The target is NAD kinase (nadK) from Syntrophomonas wolfei subsp. wolfei.

Target sequence: MKIILVNNRFKENTEKKAQEIAGQLSALNVEVIIDNGLDEPYAGTVDFIMVLGGDGTMLRAARRYGQRAIPVLGVNMGTVGFLSNIEINELAEYLPLILREEYSLEARMMLEVAVFQQQSLLTRVFCLNELLLRSNSPRMLSFALEISGQKLEPYRGDGLIVSTTTGSTAYSLSAGGPIADPQLDAFIVTPVASHIINKRPLVVSPEREISLHLLEEREAIIGIDGQIKMDFGAENRVLIKRAPHPLLMVNLKAKPFFTSIDRSLQRQ

Starting antibody Fv, numbered sequentially along each chain: VH: EVQLVQSGAEVKKPGASVKVSCKASGYTFTDYAIHWVRQAPGQGLEWIGGINTYTGDTYYRRKFQGRVTMTADTSTSTVYMELSSLRSEDTAVYYCARDESYYDWLSGTFDYWGQGTLVTVSS VL: DVQVTQSPSSLSASVGDRVTITCRSSQSLVYSEGNTYLSWYLHKPGKAPQLLIYDVSNRFSGVPDRFSGSGSGTDFTLTISSLQPEDFATYYCLQATHFPLTFGQGTKVEIK

Structure prediction before any mutation:
Amino acid sequence: MKIILVNNRFKENTEKKAQEIAGQLSALNVEVIIDNGLDEPYAGTVDFIMVLGGDGTMLRAARRYGQRAIPVLGVNMGTVGFLSNIEINELAEYLPLILREEYSLEARMMLEVAVFQQQSLLTRVFCLNELLLRSNSPRMLSFALEISGQKLEPYRGDGLIVSTTTGSTAYSLSAGGPIADPQLDAFIVTPVASHIINKRPLVVSPEREISLHLLEEREAIIGIDGQIKMDFGAENRVLIKRAPHPLLMVNLKAKPFFTSIDRSLQRQ
Amino acid sequence: EVQLVQSGAEVKKPGASVKVSCKASGYTFTDYAIHWVRQAPGQGLEWIGGINTYTGDTYYRRKFQGRVTMTADTSTSTVYMELSSLRSEDTAVYYCARDESYYDWLSGTFDYWGQGTLVTVSS
Amino acid sequence: DVQVTQSPSSLSASVGDRVTITCRSSQSLVYSEGNTYLSWYLHKPGKAPQLLIYDVSNRFSGVPDRFSGSGSGTDFTLTISSLQPEDFATYYCLQATHFPLTFGQGTKVEIK
Repeated sequence: MKIILVNNRFKENTEKKAQEIAGQLSALNVEVIIDNGLDEPYAGTVDFIMVLGGDGTMLRAARRYGQRAIPVLGVNMGTVGFLSNIEINELAEYLPLILREEYSLEARMMLEVAVFQQQSLLTRVFCLNELLLRSNSPRMLSFALEISGQKLEPYRGDGLIVSTTTGSTAYSLSAGGPIADPQLDAFIVTPVASHIINKRPLVVSPEREISLHLLEEREAIIGIDGQIKMDFGAENRVLIKRAPHPLLMVNLKAKPFFTSIDRSLQRQ
Repeated sequence: EVQLVQSGAEVKKPGASVKVSCKASGYTFTDYAIHWVRQAPGQGLEWIGGINTYTGDTYYRRKFQGRVTMTADTSTSTVYMELSSLRSEDTAVYYCARDESYYDWLSGTFDYWGQGTLVTVSS
Repeated sequence: DVQVTQSPSSLSASVGDRVTITCRSSQSLVYSEGNTYLSWYLHKPGKAPQLLIYDVSNRFSGVPDRFSGSGSGTDFTLTISSLQPEDFATYYCLQATHFPLTFGQGTKVEIK
């Protein structure tokens, strides 16, 4: 059995614990690959992914490995988050269940994001929470949104968020979007500081295709999960679809989503 | 309008503690981490540590570990930095700064800064 | 700790001059998906630092076009294409790819 152990780049703070876990797994004849994000993603076959850290570490793991249909377990290092399943002090208790594959999987929809310059594909990335289009200057954006070829009235404002339901408690919520049950598949389209009256958040079928482009020359940025940033200008277009594969999150311990909503509302 | 407003200057004796506040306004407090950076007289900028205002998680530079505590009060949108066992070399201007990275609160993109708080440690 | 060394430590220049400041890291600053957590700040006495450039080359909102950043891996450059009176300050680079976050020692730009 081969496992990827994903931790954050600040390995001095978590390295000792990651090495302890790697030692425990090695004693059980489990091969461990450590991924702190400083090296290229492991390209070989693996059976399981274990994420040590908060939601930000899970987002990186999802982008790197989410399309491989590998079970991913979030292990909380003592902090609040929406994407962890067990606490670090419970790991020894659950290891036998992990090794015997005695767990369920929860599918979480991902975005496939394709960015073009004119007609040429520049990059394709995957995203667990959201794509953010925003201004990179004091001036607002004027941009077009199309949903499955249907052109909406132009947007004016600071930008737009296209979120999964998993991302509904993140930037989308701060911009006025709804909280969505992460078990649902949907796009949530949330304007950012819109100057157009009656531009409300939209909940859109995951079968739709979403396209964005600028209507005026402006400096803008595409943000992916708040961790990847790309320049975006009048020569660019972005296309957003449901990714081919969901993130397969391991469920060993019931994690009540709805009781944690209070912290999200307090951020308002 | 994003603003970070810090508490006023402090004069302390060696061995004492100081607690500096940083009150945030103009944005959703828990969406952004707050870091602390200091500058001693004639020296460059030095990162002290940061706090994730949503989770309460902290990372401290090793030289401050055990002497620094950062806390966040979401009801007042205020971060506190407490530095104990003060020495004369802790004399510096202390700044709070907002990290713009939402999920990776340690990106080091400090988009807005407080005005600074002079802490003087003298016997 | 990752060492970040700026060059020069100080310089004298006139209004209208092109100014180049380098920042060299003891380790690569490249992270996942090519992210490089390298930023540049301007600092004047009695004022808070101001963000100029983030992620190597991205100008922060409201920063004039005369400021540009470039580089990769371990070697980074801040360029001021035509120095203005308000640009006389100390400049710092900051790396945040590795723990702990470390500033360069600073480059003081003085009027000639």

All structures here are computed models, and all outcomes are predictions drawn from them, not measurements.

## Variant 1

Heavy-chain Y59T and S101A with light-chain S32D leave computed binding about level. Asp32 turns a hydrogen bond with target Arg64 into a salt bridge. Thr59 trades tyrosine's packing against target Phe10 and Asn13 for a hydrogen bond to the Phe10 backbone, while position 101 stays peripheral. Gains and losses may cancel. The starting design remains the reference.

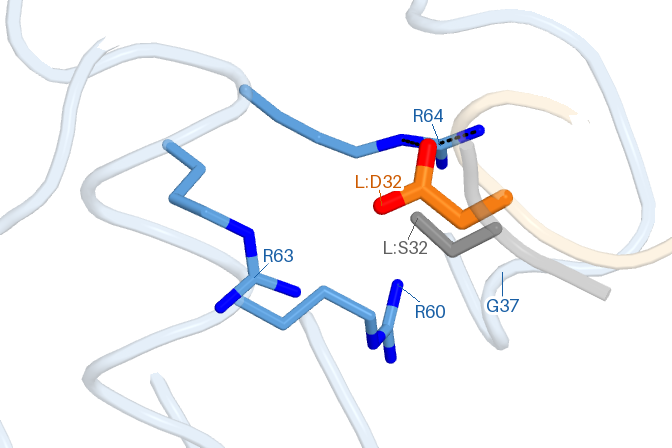
Light-chain S32D beside target Gly37, Arg60, Arg63 and Arg64, with the old side chain gray, the new one orange and target residues blue. In every panel, a dashed line is a polar contact in that particular model; the text counts only contacts that most of the models share.

## Variant 2

Heavy-chain T28Q makes little difference to predicted binding and is dropped. Threonine rests against target Arg267, whereas glutamine finds no lasting partner. New hydrogen bonds from heavy-chain Thr30 and Tyr54 may compensate.

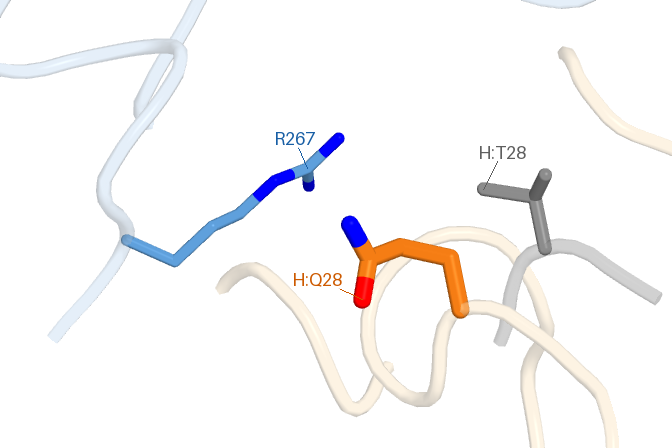
Heavy-chain T28Q with target Arg267.

## Variant 3

With heavy-chain T30D and D57L, computed binding goes down sharply, so the reference stands. Thr30 originally grazes target Arg267, and Asp57 grazes target Gly78 and Thr79. The variant has no reliable placement, and these faint contacts do not explain so large a loss.

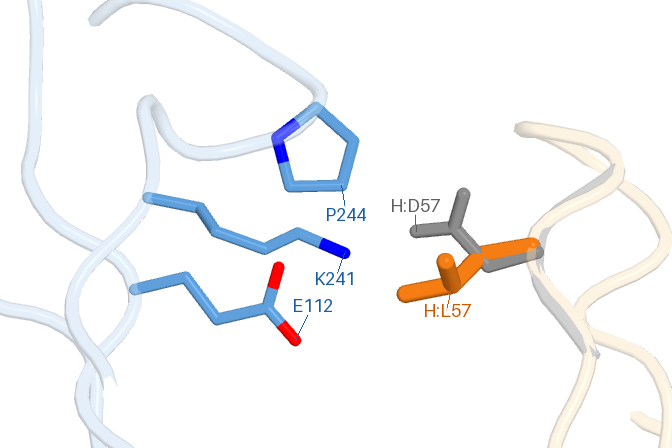
Heavy-chain D57L, with the old binder overlaid on the new pose, near target Glu112, Lys241 and Pro244.

## Variant 4

Heavy-chain W105Y and L106W are predicted to boost binding greatly, and this variant becomes the reference. Trp105 has no stable contact, but Tyr105 lies against target Gln227 and hydrogen-bonds to its backbone. Trp106 keeps leucine's contact with target Phe10 but loses a backbone hydrogen bond to target Arg9.

Nearby, heavy-chain Tyr102 takes over target Leu59 and Asn129 from its neighbor Tyr103, and heavy-chain Asp57 gains a salt bridge to target Lys11. The smaller ring at 105 may let CDR-H3 settle better, though neither change is tested alone.

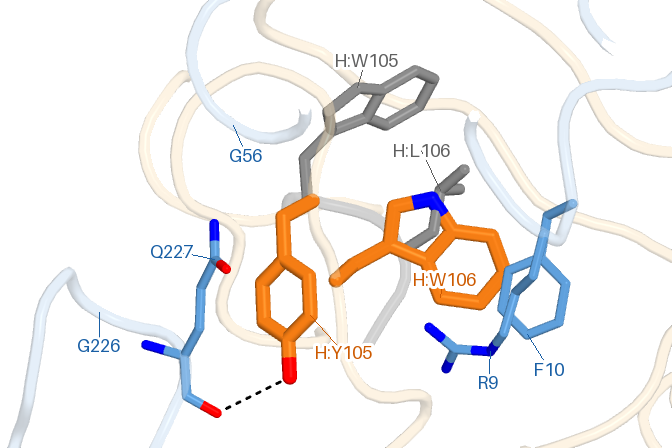
Heavy-chain W105Y and L106W with target Arg9, Phe10, Gly56, Gly226 and Gln227.

## Variant 5

Light-chain N35L, R59Q and T97Y are predicted to diminish binding severely and are discarded. In the reference, Asn35 hydrogen-bonds to the backbone of target Gln227, the Thr97 backbone bonds to target Arg9, and Arg59 skims target Asn136. Leucine lacks a polar side chain and tyrosine may crowd its surroundings, but without a dependable pose the cause stays open.

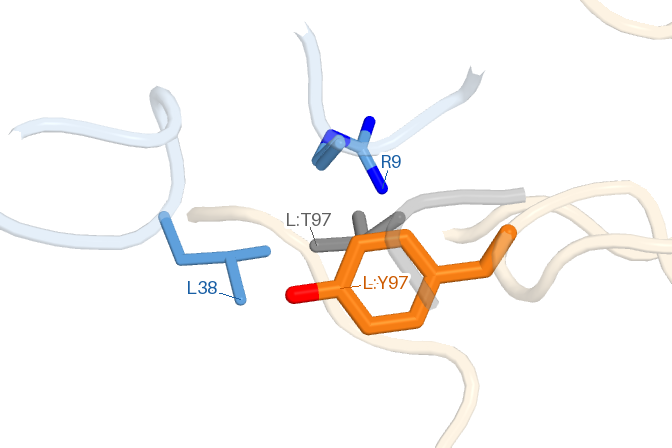
Light-chain T97Y with target Arg9 and Leu38.

## Variant 6

Heavy-chain H35N, W106L and T109Y join light-chain N58T, and computed binding goes up slightly. All four enter the reference. The restored Leu106 still meets target Phe10, suggesting that tryptophan is dispensable. Heavy-chain position 35 has no stable contact either way, Tyr109 only brushes target Lys229, and Thr58 lightly meets target Asn136, Ile221 and Asp231. No contact clearly explains the gain.

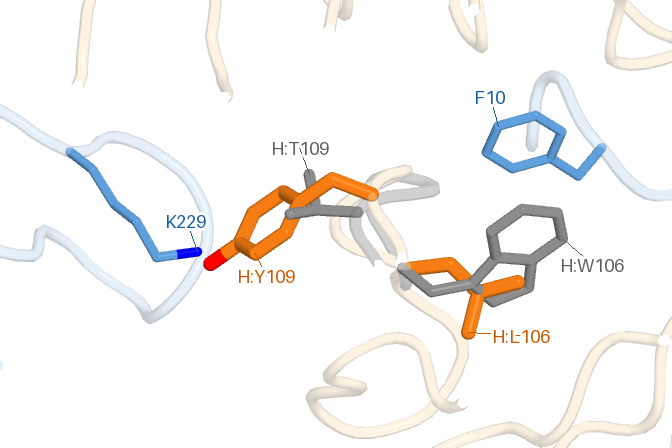
Heavy-chain W106L and T109Y with target Phe10 and Lys229.

## Variant 7

After heavy-chain N35H and S107T, computed binding goes down slightly, and neither is kept. Ser107 hydrogen-bonds to target Lys229, whereas Thr107 only grazes it and target Arg9. The added methyl may misalign the hydroxyl, although His35, which has no stable target contact, could contribute indirectly.

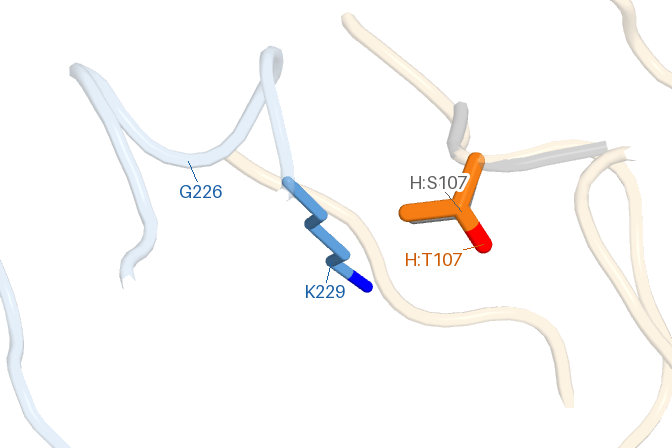
Heavy-chain S107T with target Gly226 and Lys229.

## Variant 8

Pairing heavy-chain N35H with light-chain L101R is predicted to diminish binding, so the reference holds. Leu101 sits against target Phe10, a contact that arginine loses, and heavy-chain Asp104 loses a backbone hydrogen bond to target Asn8. His35 again has no target partner. A long, charged side chain probably suits this aromatic patch less well than leucine.

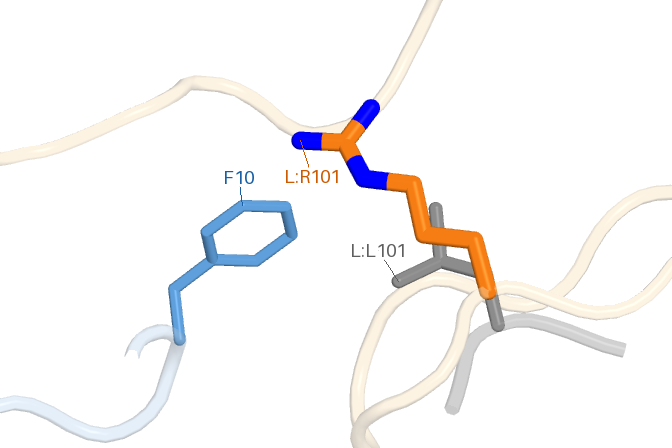
Light-chain L101R with target Phe10.

## Variant 9

Heavy-chain N35H with light-chain H98Q leaves predicted binding essentially unchanged, and the pair is not adopted. Glutamine leans on target Leu38 as histidine does, so the ring appears unnecessary. The result also suggests that heavy-chain His35 costs little in itself.

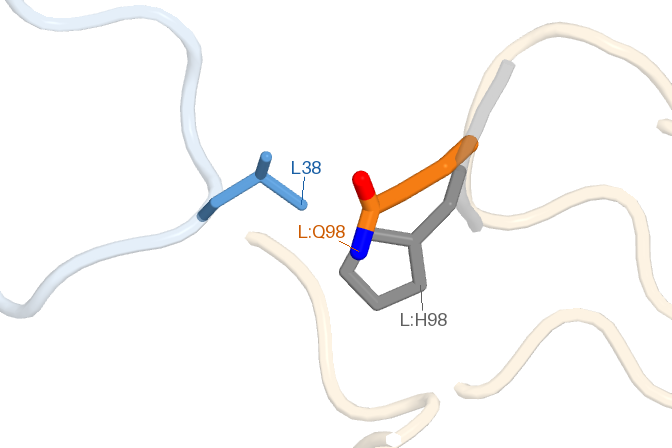
Light-chain H98Q with target Leu38.

## Variant 10

When heavy-chain N35H comes with heavy-chain S101P, computed binding goes down, and both are set aside. Neither position holds the target before or after, so contacts offer no explanation. Proline restricts the backbone and may distort the adjoining CDR-H3 residues.

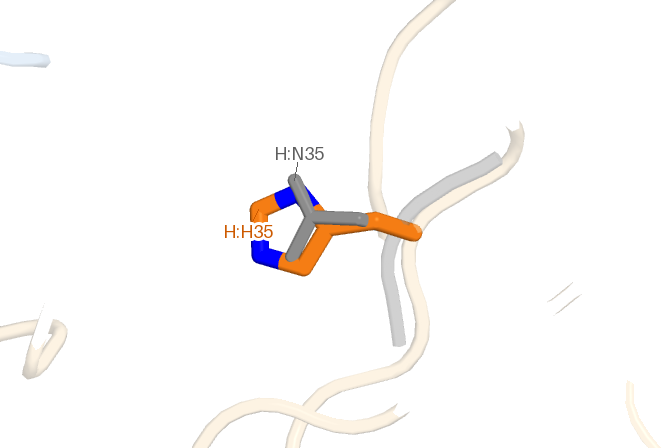
Heavy-chain N35H, with no target residue close enough to draw.

## Variant 11

Heavy-chain Y103F and light-chain T58R are predicted to boost binding slightly, giving a new reference. Where Thr58 makes only glancing contacts, Arg58 forms a salt bridge with target Asp231, lies along target Lys229 and hydrogen-bonds to its backbone. Phe103 keeps the contact with target Asp55 and adds target Ala170, so the hydroxyl seems expendable. Arginine's reach and charge plausibly help, but either change could supply the gain.

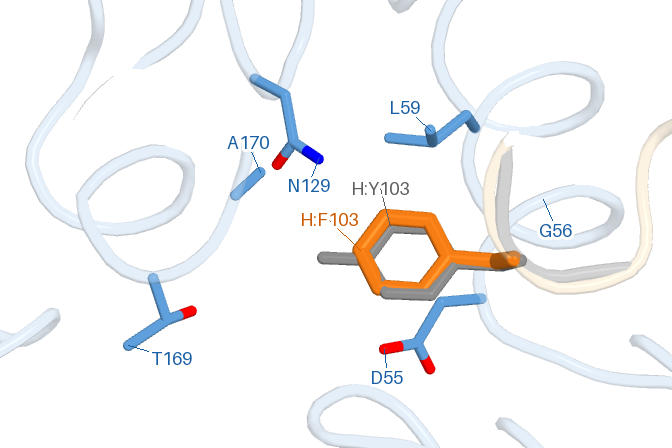
Heavy-chain Y103F with target Asp55, Gly56, Leu59, Asn129, Thr169 and Ala170.

## Variant 12

With heavy-chain T30D and L106M plus light-chain N35S, computed binding holds steady and the reference is retained. Asp30, like threonine, skims target Arg267. Met106 stays on target Phe10 without the backbone bond to target Arg9, and Ser35 gives up the hydrogen bond to target Gln227. New contacts from heavy-chain Tyr59 and Tyr60 may offset these losses.

Tolerance of T30D here casts suspicion on D57L in variant 3. Likewise, losing the light-chain Asn35 bond seems insufficient to explain variant 5.

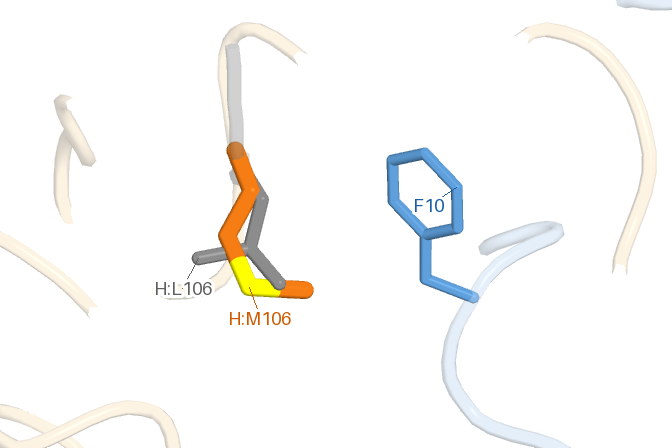
Heavy-chain L106M with target Phe10.

## Variant 13

Light-chain S32Q alone is predicted to diminish binding and is rejected. The backbone hydrogen bond with target Gly37 survives, but glutamine leaves target Arg60 and Arg64 for Asp39 and Glu40. Neighboring light-chain Tyr31 and Glu33 also lose packing. Since aspartate is tolerated in variant 1, this site appears to prefer a short polar side chain that can engage target Arg64.

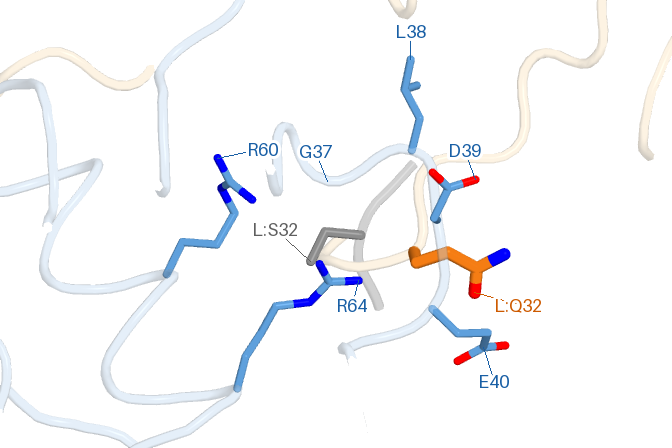
Light-chain S32Q with target Gly37, Leu38, Asp39, Glu40, Arg60 and Arg64.

## Variant 14

Heavy-chain L106M by itself has no clear effect on computed binding, so leucine stays. Methionine preserves the contact with target Phe10 while the backbone bond to target Arg9 disappears. Leucine, tryptophan and methionine all reach that ring, suggesting that hydrophobic contact matters more than exact shape.

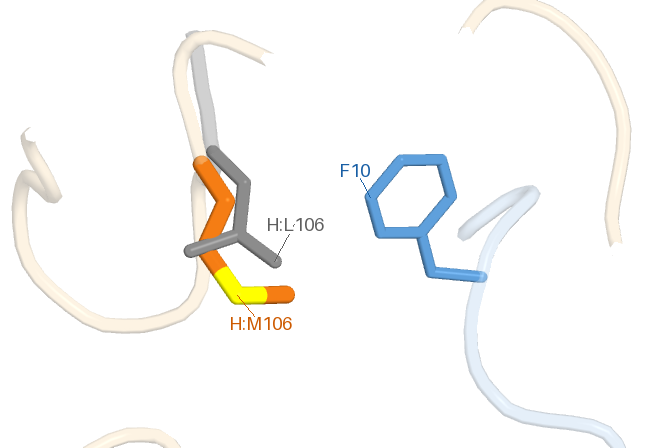
Heavy-chain L106M beside target Phe10.

## Variant 15

Light-chain F60V leaves predicted binding about where it is and is not carried forward. Neither side chain makes lasting contact with the target, which fits the neutral result.

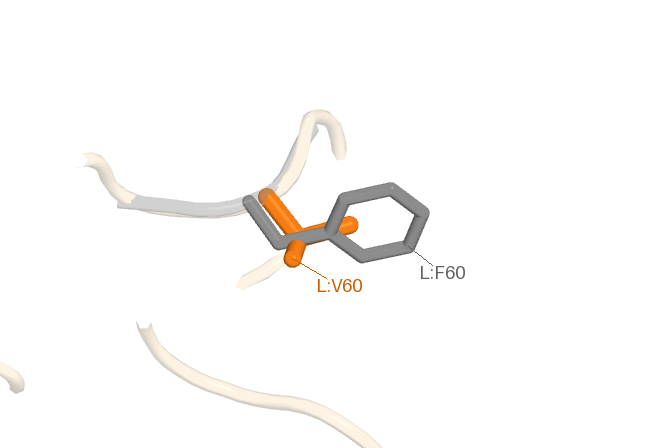
Light-chain F60V, with no target residue near enough to show.

## What the predictions favor

The best design is variant 11, whose computed binding is far above that of the start and whose interface is modeled with confidence. It carries heavy-chain H35N, Y103F, W105Y and T109Y, and light-chain N58R.

Final sequence: VH: EVQLVQSGAEVKKPGASVKVSCKASGYTFTDYAINWVRQAPGQGLEWIGGINTYTGDTYYRRKFQGRVTMTADTSTSTVYMELSSLRSEDTAVYYCARDESYFDYLSGYFDYWGQGTLVTVSS VL: DVQVTQSPSSLSASVGDRVTITCRSSQSLVYSEGNTYLSWYLHKPGKAPQLLIYDVSRRFSGVPDRFSGSGSGTDFTLTISSLQPEDFATYYCLQATHFPLTFGQGTKVEIK

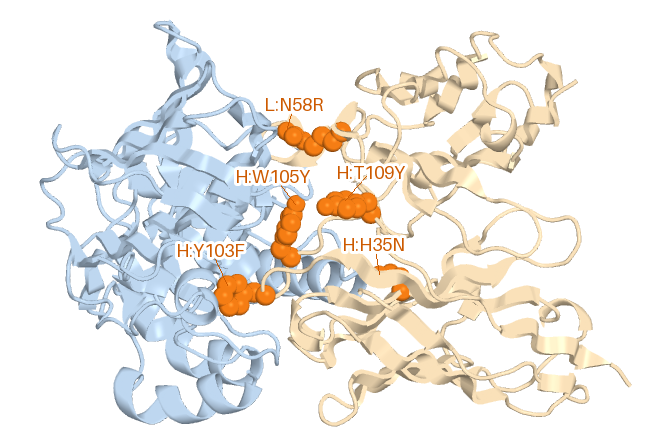
The final complex, with the target pale blue, the binder pale orange and side chains that differ from the start as orange spheres.

The predictions favor a heavy-chain CDR-H3 that combines aromatic packing with hydrogen bonds. Its Tyr102 bonds to target Asn129 and Glu130, Phe103 meets target Asp55 and Ala170, and Asp104 bonds to the target backbone at Gly54, Gly56 and Thr57. Heavy-chain Tyr105, the change retained from the largest gain, engages target Gln227. Target Phe10 calls for hydrophobic partners, supplied by heavy-chain Leu106 and light-chain Phe99 and Leu101.

In the light chain, the models favor aromatic Tyr31 against target Arg9 and Arg60, a short polar residue at 32, and backbone bonds from positions 96 and 97 to target Arg9. Complementary charges complete the interface: light-chain Glu33 and Arg58 pair with target Arg63 and Asp231, and heavy-chain Asp57 and Arg62 with target Lys11 and Glu12.

The predictions argue most directly against glutamine at light-chain 32. On the weaker evidence of combined changes, they also disfavor arginine at light-chain 101, proline at heavy-chain 101, leucine at heavy-chain 57, the light-chain trio N35L, R59Q and T97Y and, mildly, threonine at heavy-chain 107.